# Mutating a minibinder against a melibiose operon regulator

The target is the melibiose operon regulatory protein from Eubacteriales, possibly just one domain of it: MSKSYFLRLFRRYMGTTPYNYLVNFRITQAKELLVLTDHSVSEIAQKVGFGDASNFSTRFAKATGQSPLQYRKSALKPVEGAR

The starting design is a 92-residue helical minibinder: SDEEFERALEEAAEAKEAPDFGFDPSGIKSEALFKAKQELNRLLGKYYGVPEEVFSLTLEEVAAMSPEERVEKALEAQRAVERGIEADRAAQ

A model of the two together, with the target as the first chain:
């Protein structure tokens, strides 16, 4: 498979580029840490590769519709099937 | 093969599984989608110079990990791919 063909398939089925996919991947990992650990928002931002908790919070809210703290609070309430 | 990879991606889209193609299998409900993610990761490694060992975890190995361990492994793989993409851009 050529690189050009791979990139077309990736965009066709993933809906984005490999670079943008990796940016969204950081948000996905942040969601897991928010739900499954008690790390602070600042600690999570650093672990997932954002250098700044403010930038992380802005990007997280854009991607999920909630701030990191809101997301954690909603997941810690008895919400069945939280992901 | 290329046809197997494309078919696996189409099956995943039809199954309406989560769009997350990370290294965490918790959102993967079918063997076909897991194989598609493995092939995607292999091709990312091939085109961006990332060692295959970064993507070598089995579904069973990942399922046995704690959530923190899974996230750590996934972030290691992500950083390796990011370095590969940046190096590829610099070589262009």
């Amino acid at each position: 498979m050529s690189k050009s063909y791979f990139l077309r398939l990736f965009r066709r089925y993933m809906g984005t580029t490999p670079y943008n996919y990796l940016v969204n991947f950081r948000i996905t990992q942040a969601k897991e840490l928010l739900v499954l650990t008690d790390h602070s928002v600042s600690e999570i931002a650093q672990k997932v590769g954002f250098g700044d908790a403010s930038n992380f919070s802005t990007r997280f809210a854009k991607a999920t519709g909630q701030s990191p703290l809101q997301y954690r609070k909603s997941a810690l309430k008895p919400v069945e099937g939280a992901r | 093969s290329d046809e197997e990879f494309e078919r696996a991606l189409e099956e995943a889209a039809e199954a309406k599984e989560a769009p997350d193609f990370g290294f965490d299998p918790s959102g993967i409900k079918s063997e076909a989608l897991f194989k598609a993610k493995q092939e995607l990761n292999r091709l990312l490694g091939k085109y961006y110079g990332v060692p295959e060992e970064v993507f070598s975890l089995t579904l069973e190995e990942v399922a046995a990990m704690s959530p923190e361990e899974r996230v750590e492994k996934a972030l290691e793989a992500q950083r390796a791919v990011e370095r590969g993409i940046e190096a590829d851009r610099a070589a262009q």

The site is largely helical, offering aromatic and aliphatic side chains alongside polar and charged ones. All structures and outcomes here are computer predictions, and real binding may differ. Mutations are always in the binder, and each trial is compared with the working design, the best so far.

## Trial 1: Lys37Tyr

Problem: The starting design has no reliable pose, so no contacts can be assigned. What does Lys37Tyr in helix 2 do?

Solution: Computed binding stays about level. The tyrosine only grazes target Met14 and is not kept.

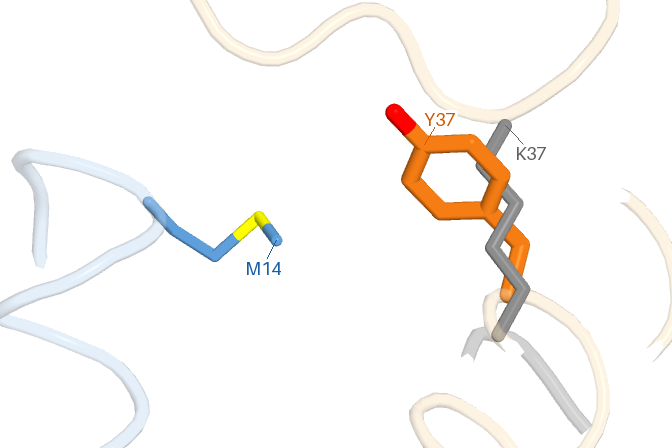
Lys37Tyr near target Met14, with the old side chain gray, the new one orange and target residues blue. Only one of the repeated predictions is pictured each time, with dashes for its possible hydrogen bonds; the description keeps to bonds found in a majority of the models.

## Trial 2: Leu9Met

Problem: Binder Leu9, in helix 1, has no established partner either. How does Leu9Met fare?

Solution: It scores about the same, and the pose remains uncertain. Leucine stays.

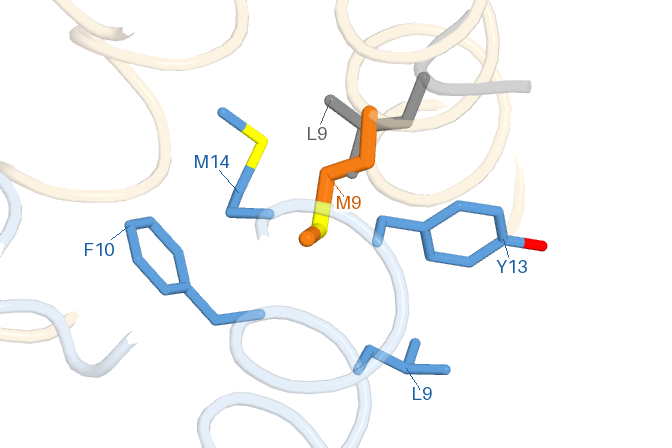
Leu9Met with target Leu9, Phe10, Tyr13 and Met14.

## Trial 3: Gln78Ala

Problem: With the pose still unsettled, what comes of Gln78Ala in helix 4?

Solution: Computed binding goes up, making this the working design. Ala78 rests against target Phe25. A small nonpolar side chain probably lets the helix approach the ring more closely than glutamine does.

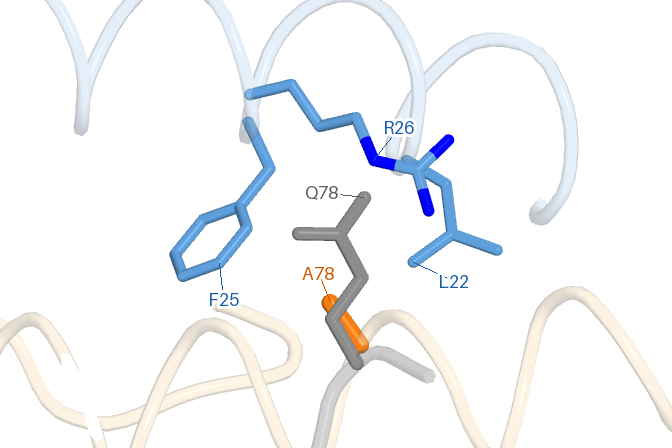
Gln78Ala with target Leu22, Phe25 and Arg26.

## Trial 4: Glu6Arg

Problem: Binder Glu6 hydrogen-bonds to target Tyr5 and lies against target Tyr5 and Leu9. Does reversing its charge with Glu6Arg matter?

Solution: The modelled interaction hardly changes, so glutamate stays. Arginine lies along target Leu9 and Tyr13, suggesting that either charge can fit here.

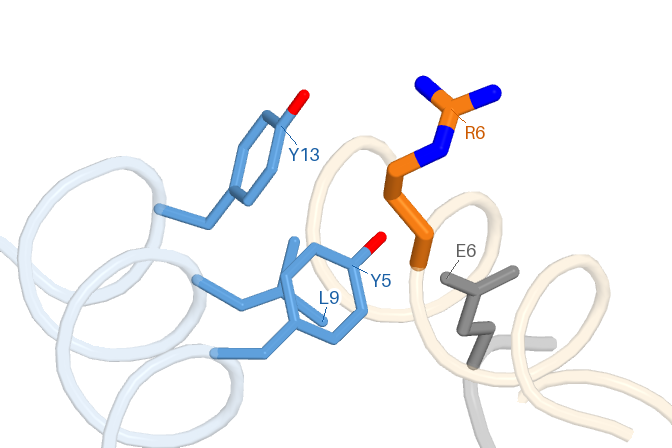
Glu6Arg with target Tyr5, Leu9 and Tyr13.

## Trial 5: Lys37Tyr

Problem: In the working design, Lys37 has no lasting contact with the target. What does Lys37Tyr do in this background?

Solution: It is computed to be favorable and is carried forward. Tyr37 meets target Tyr21, which also gains a hydrogen bond from binder Asn41, though a few contacts near the target's N-terminus disappear. The mutation was neutral earlier, so its benefit may depend on the pose that came with Ala78.

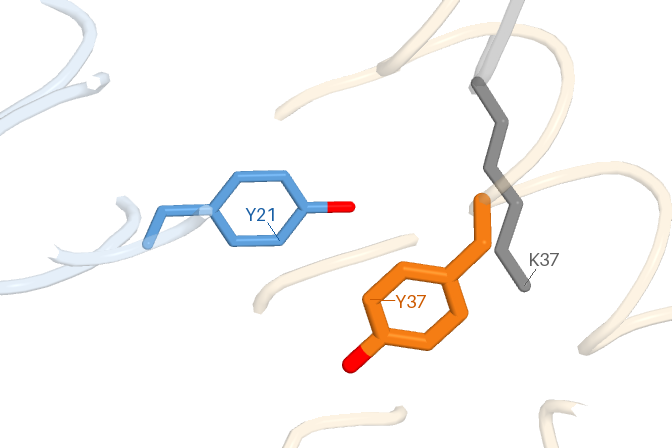
Lys37Tyr beside target Tyr21.

## Trial 6: Ala74Gly

Problem: Ala74, in helix 4, nestles against target Phe25 and Gln29. What happens when Ala74Gly removes its methyl group?

Solution: Computed binding goes down, and alanine stays. Glycine only brushes target Phe25, and binder Asn41 and Tyr47 each lose a hydrogen bond. The methyl likely fills a small gap, and glycine may also loosen the helix.

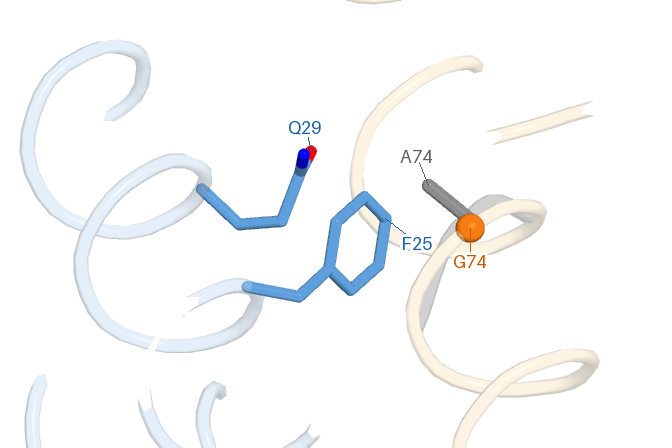
Ala74Gly with target Phe25 and Gln29.

## Trial 7: Glu10Arg/Ala36Gly/Leu75Gln

Problem: Binder Glu10 touches target Tyr13, Ala36 has no stable partner, and Leu75 contacts target Arg26, Gln29 and Val48. How does Glu10Arg/Ala36Gly/Leu75Gln compare?

Solution: It scores far above the working design and replaces it. Arg10 stays on target Tyr13, Gly36 skims target Phe25, and Gln75 hydrogen-bonds to target Arg26 while still touching target Val48. An amide plausibly suits this partly polar patch, but the three mutations share the credit.

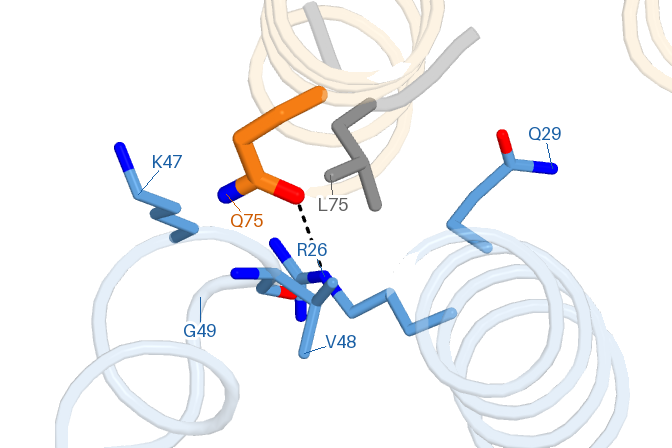
Leu75Gln with target Arg26, Gln29, Lys47, Val48 and Gly49.

## Trial 8: Glu6Thr

Problem: Binder Glu6 now lies against target Leu9 and Tyr13, hydrogen-bonding to the latter. What is the effect of Glu6Thr?

Solution: The modelled interaction gets weaker, so glutamate remains. Threonine reaches target Leu9 but not Tyr13. Since the long arginine was tolerated earlier, reach may matter more than charge.

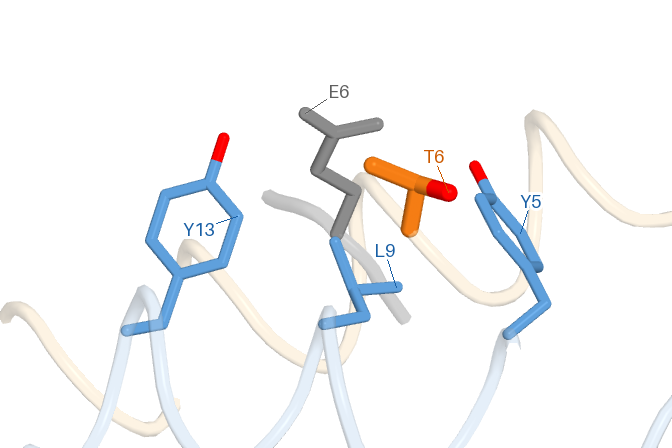
Glu6Thr with target Tyr5, Leu9 and Tyr13.

## Trial 9: Glu68Arg

Problem: Glu68, in helix 4, sits against target His39 and hydrogen-bonds to it. How does the design respond to Glu68Arg?

Solution: Computed binding goes down sharply, and the mutation is dropped. The pose is no longer reliable. Arginine cannot accept a hydrogen bond as glutamate does, and nearby target Lys47 may repel it.

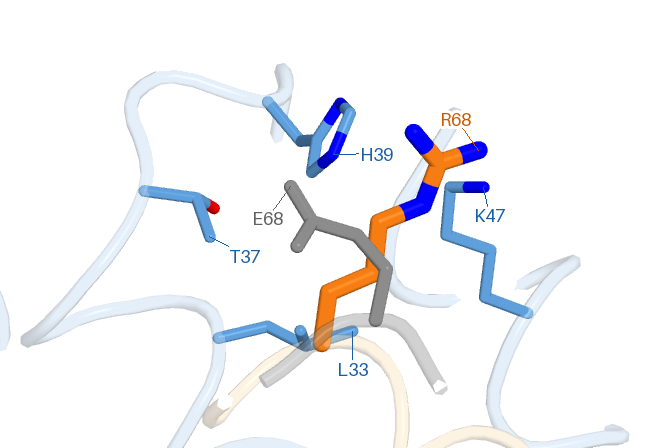
Glu68Arg overlaid on the earlier design's pose, with target Leu33, Thr37, His39 and Lys47.

## Trial 10: Tyr47Val/Ala74Gly/Gln75Leu

Problem: Binder Tyr47 leans on target Phe6, Ala74 on target Phe25 and Gln29, and Gln75 hydrogen-bonds to target Arg26. What does Tyr47Val/Ala74Gly/Gln75Leu do?

Solution: The set is computed to be strongly unfavorable and is discarded. Val47 touches target Lys3 and Phe6, Gly74 again makes little contact, and Leu75 trades the hydrogen bond for packing. Ala74Gly was costly alone and probably contributes, but the other two cannot be judged separately.

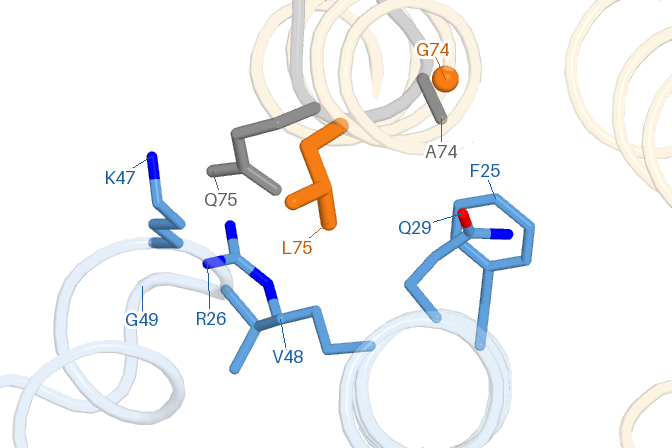
Gln75Leu and Ala74Gly with target Phe25, Arg26, Gln29, Lys47, Val48 and Gly49.

## Trial 11: Arg7Lys/Leu33Ile/Ala74Thr

Problem: Binder Arg7 has no regular partner, Leu33 grazes target Glu32, and Ala74 meets target Phe25 and Gln29. Where does Arg7Lys/Leu33Ile/Ala74Thr land?

Solution: It scores below the working design, which stands. Neither Lys7 nor Ile33 holds a contact, while Thr74 hydrogen-bonds to target Gln29 but leaves target Phe25. That exchange may be a poor one, though it is not tested alone.

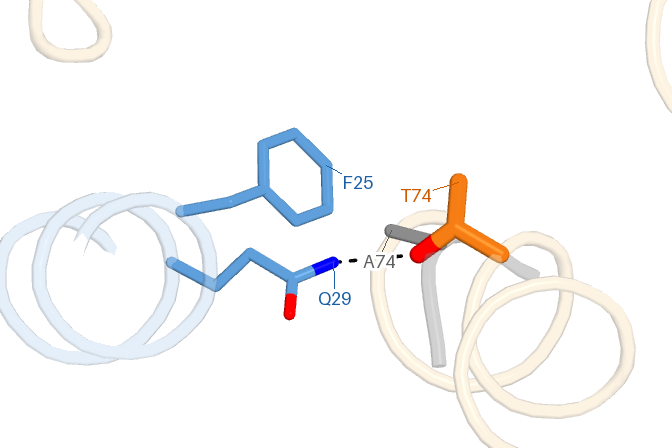
Ala74Thr with target Phe25 and Gln29.

## Trial 12: Glu39Asp/Pro67Asn/Val71Leu

Problem: Binder Glu39 brushes target Tyr21, Pro67 rests on target Glu32 and Leu36, and Val71 on target Gln29 and Leu33. What follows from Glu39Asp/Pro67Asn/Val71Leu?

Solution: The modelled interaction gets much weaker, and none is kept. Asp39 and Asn67 make no lasting contact, and Leu71 retains only target Gln29. Binder Glu68 loses target His39 and binder Arg70 its salt bridge to target Glu32, suggesting that this end of helix 4 shifts away.

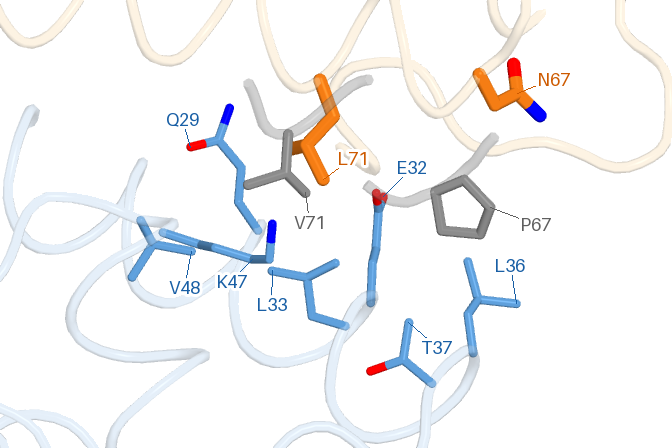
Val71Leu and Pro67Asn with target Gln29, Glu32, Leu33, Leu36, Thr37, Lys47 and Val48.

## Trial 13: Phe5Tyr

Problem: Binder Phe5, in helix 1, makes only glancing contact with target Met1. What does the added hydroxyl of Phe5Tyr change?

Solution: Computed binding goes up, and Tyr5 joins the working design. It settles against target Met1, Phe6 and Leu9, while binder Leu40 gains target Leu22. No new hydrogen bond appears, so better seating of the ring is the likelier cause.

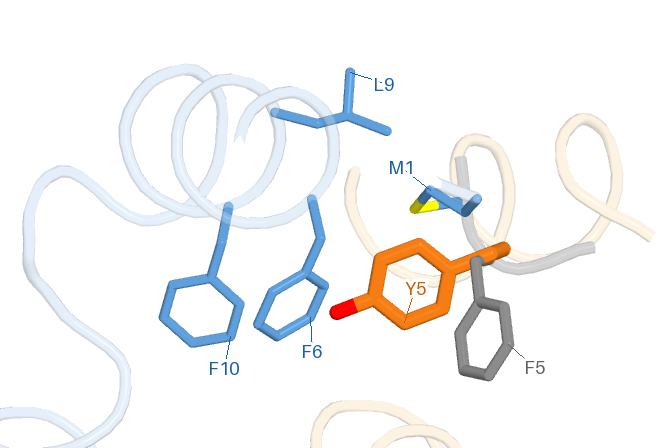
Phe5Tyr with target Met1, Phe6, Leu9 and Phe10.

## Trial 14: Tyr47Trp/Arg70Met/Ala74Val

Problem: Binder Tyr47 touches target Phe6, Arg70 pairs with target Glu32, and Ala74 contacts target Phe25 and Gln29. How does Tyr47Trp/Arg70Met/Ala74Val perform?

Solution: It scores far below the working design and is set aside. Trp47 spreads over target Met1, Lys3 and Phe6, and Val74 keeps alanine's partners. However, Met70 loses the salt bridge and binder Ala78 leaves target Phe25. The missing charge, crowding by valine or the bulky tryptophan could each contribute.

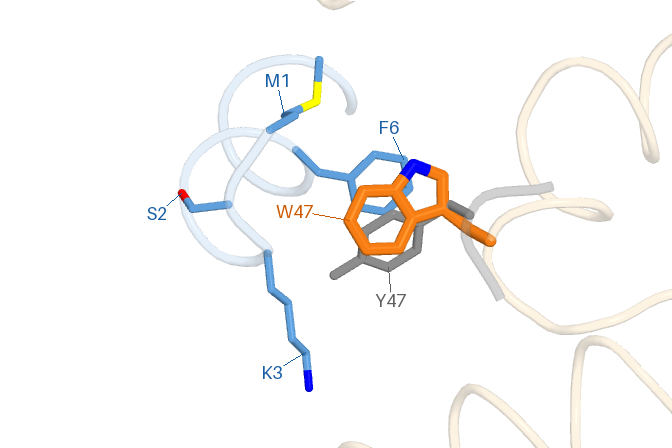
Tyr47Trp with target Met1, Ser2, Lys3 and Phe6.

## Trial 15: Ala63Lys

Problem: Ala63, in helix 3, has no consistent target contact. What does Ala63Lys do?

Solution: Computed binding is essentially unchanged, and alanine stays. Lysine finds no partner either, as expected away from the interface.

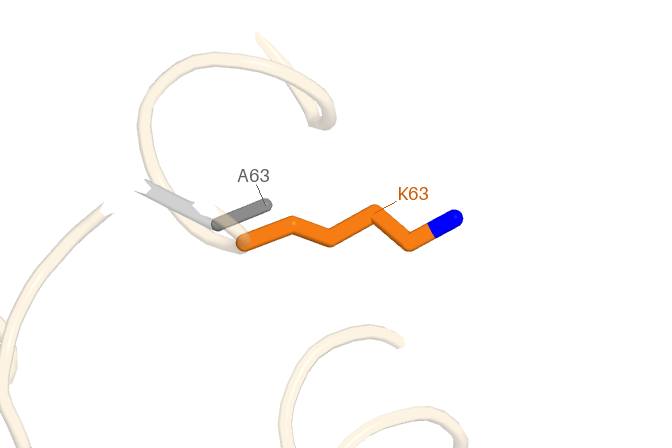
Ala63Lys, with no target residue near enough to draw.

## Trial 16: Leu40Asp

Problem: Leu40, in helix 2, fits against target Tyr21, Leu22 and Phe25. What is the result of Leu40Asp?

Solution: It is computed to be highly unfavorable, so leucine stays. Aspartate hydrogen-bonds to target Tyr21 but loses target Leu22 and Phe25, and new packing by binder Tyr37 does not compensate. Burying a charge in this oily patch probably costs more than the bond returns.

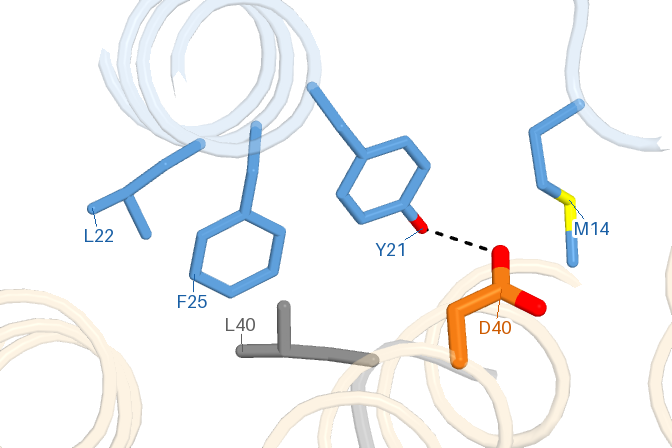
Leu40Asp with target Met14, Tyr21, Leu22 and Phe25.

## What this target wants

The best design comes from trial 13 and carries Phe5Tyr/Glu10Arg/Ala36Gly/Lys37Tyr/Leu75Gln/Gln78Ala. It scores far above the start, with a confidently predicted interface.

Its sequence is: SDEEYERALREAAEAKEAPDFGFDPSGIKSEALFKGYQELNRLLGKYYGVPEEVFSLTLEEVAAMSPEERVEKAQEAARAVERGIEADRAAQ

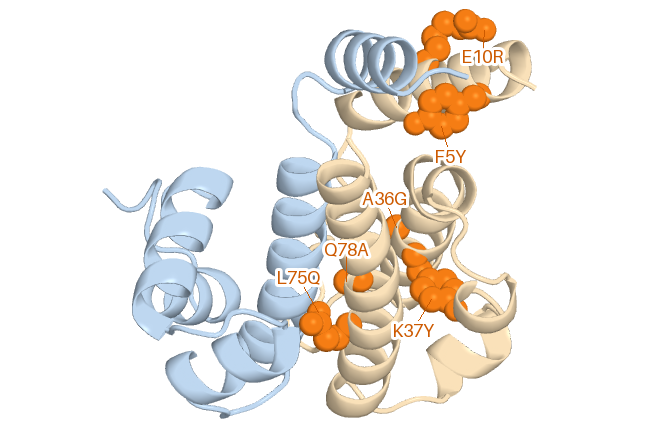
The final complex, with the target pale blue, the binder pale orange and side chains that differ from the start as orange spheres.

The predictions favor a nonpolar center. Binder Tyr5 and Leu9 cover the target's hydrophobic stretch from Phe6 to Met14, with a long side chain at binder position 6 reaching target Tyr13. Binder Leu40 fits target Tyr21, Leu22 and Phe25, while small alanines at binder positions 74 and 78 sit against that same phenylalanine. Binder Tyr37 helped when introduced but has no steady contact in the final model.

Around this center, the predictions favor matched polar partners: binder Glu68 with target His39, binder Arg70 with target Glu32, and binder Gln75 with target Arg26. Binder Pro67 and Val71 pack alongside them. Of these five, only Glu68 was tested alone.

The clearest things to avoid in the binder are aspartate at 40, arginine at 68, glycine at 74 and a short side chain such as threonine at 6. Larger residues at 74 also scored lower, though only alongside other mutations.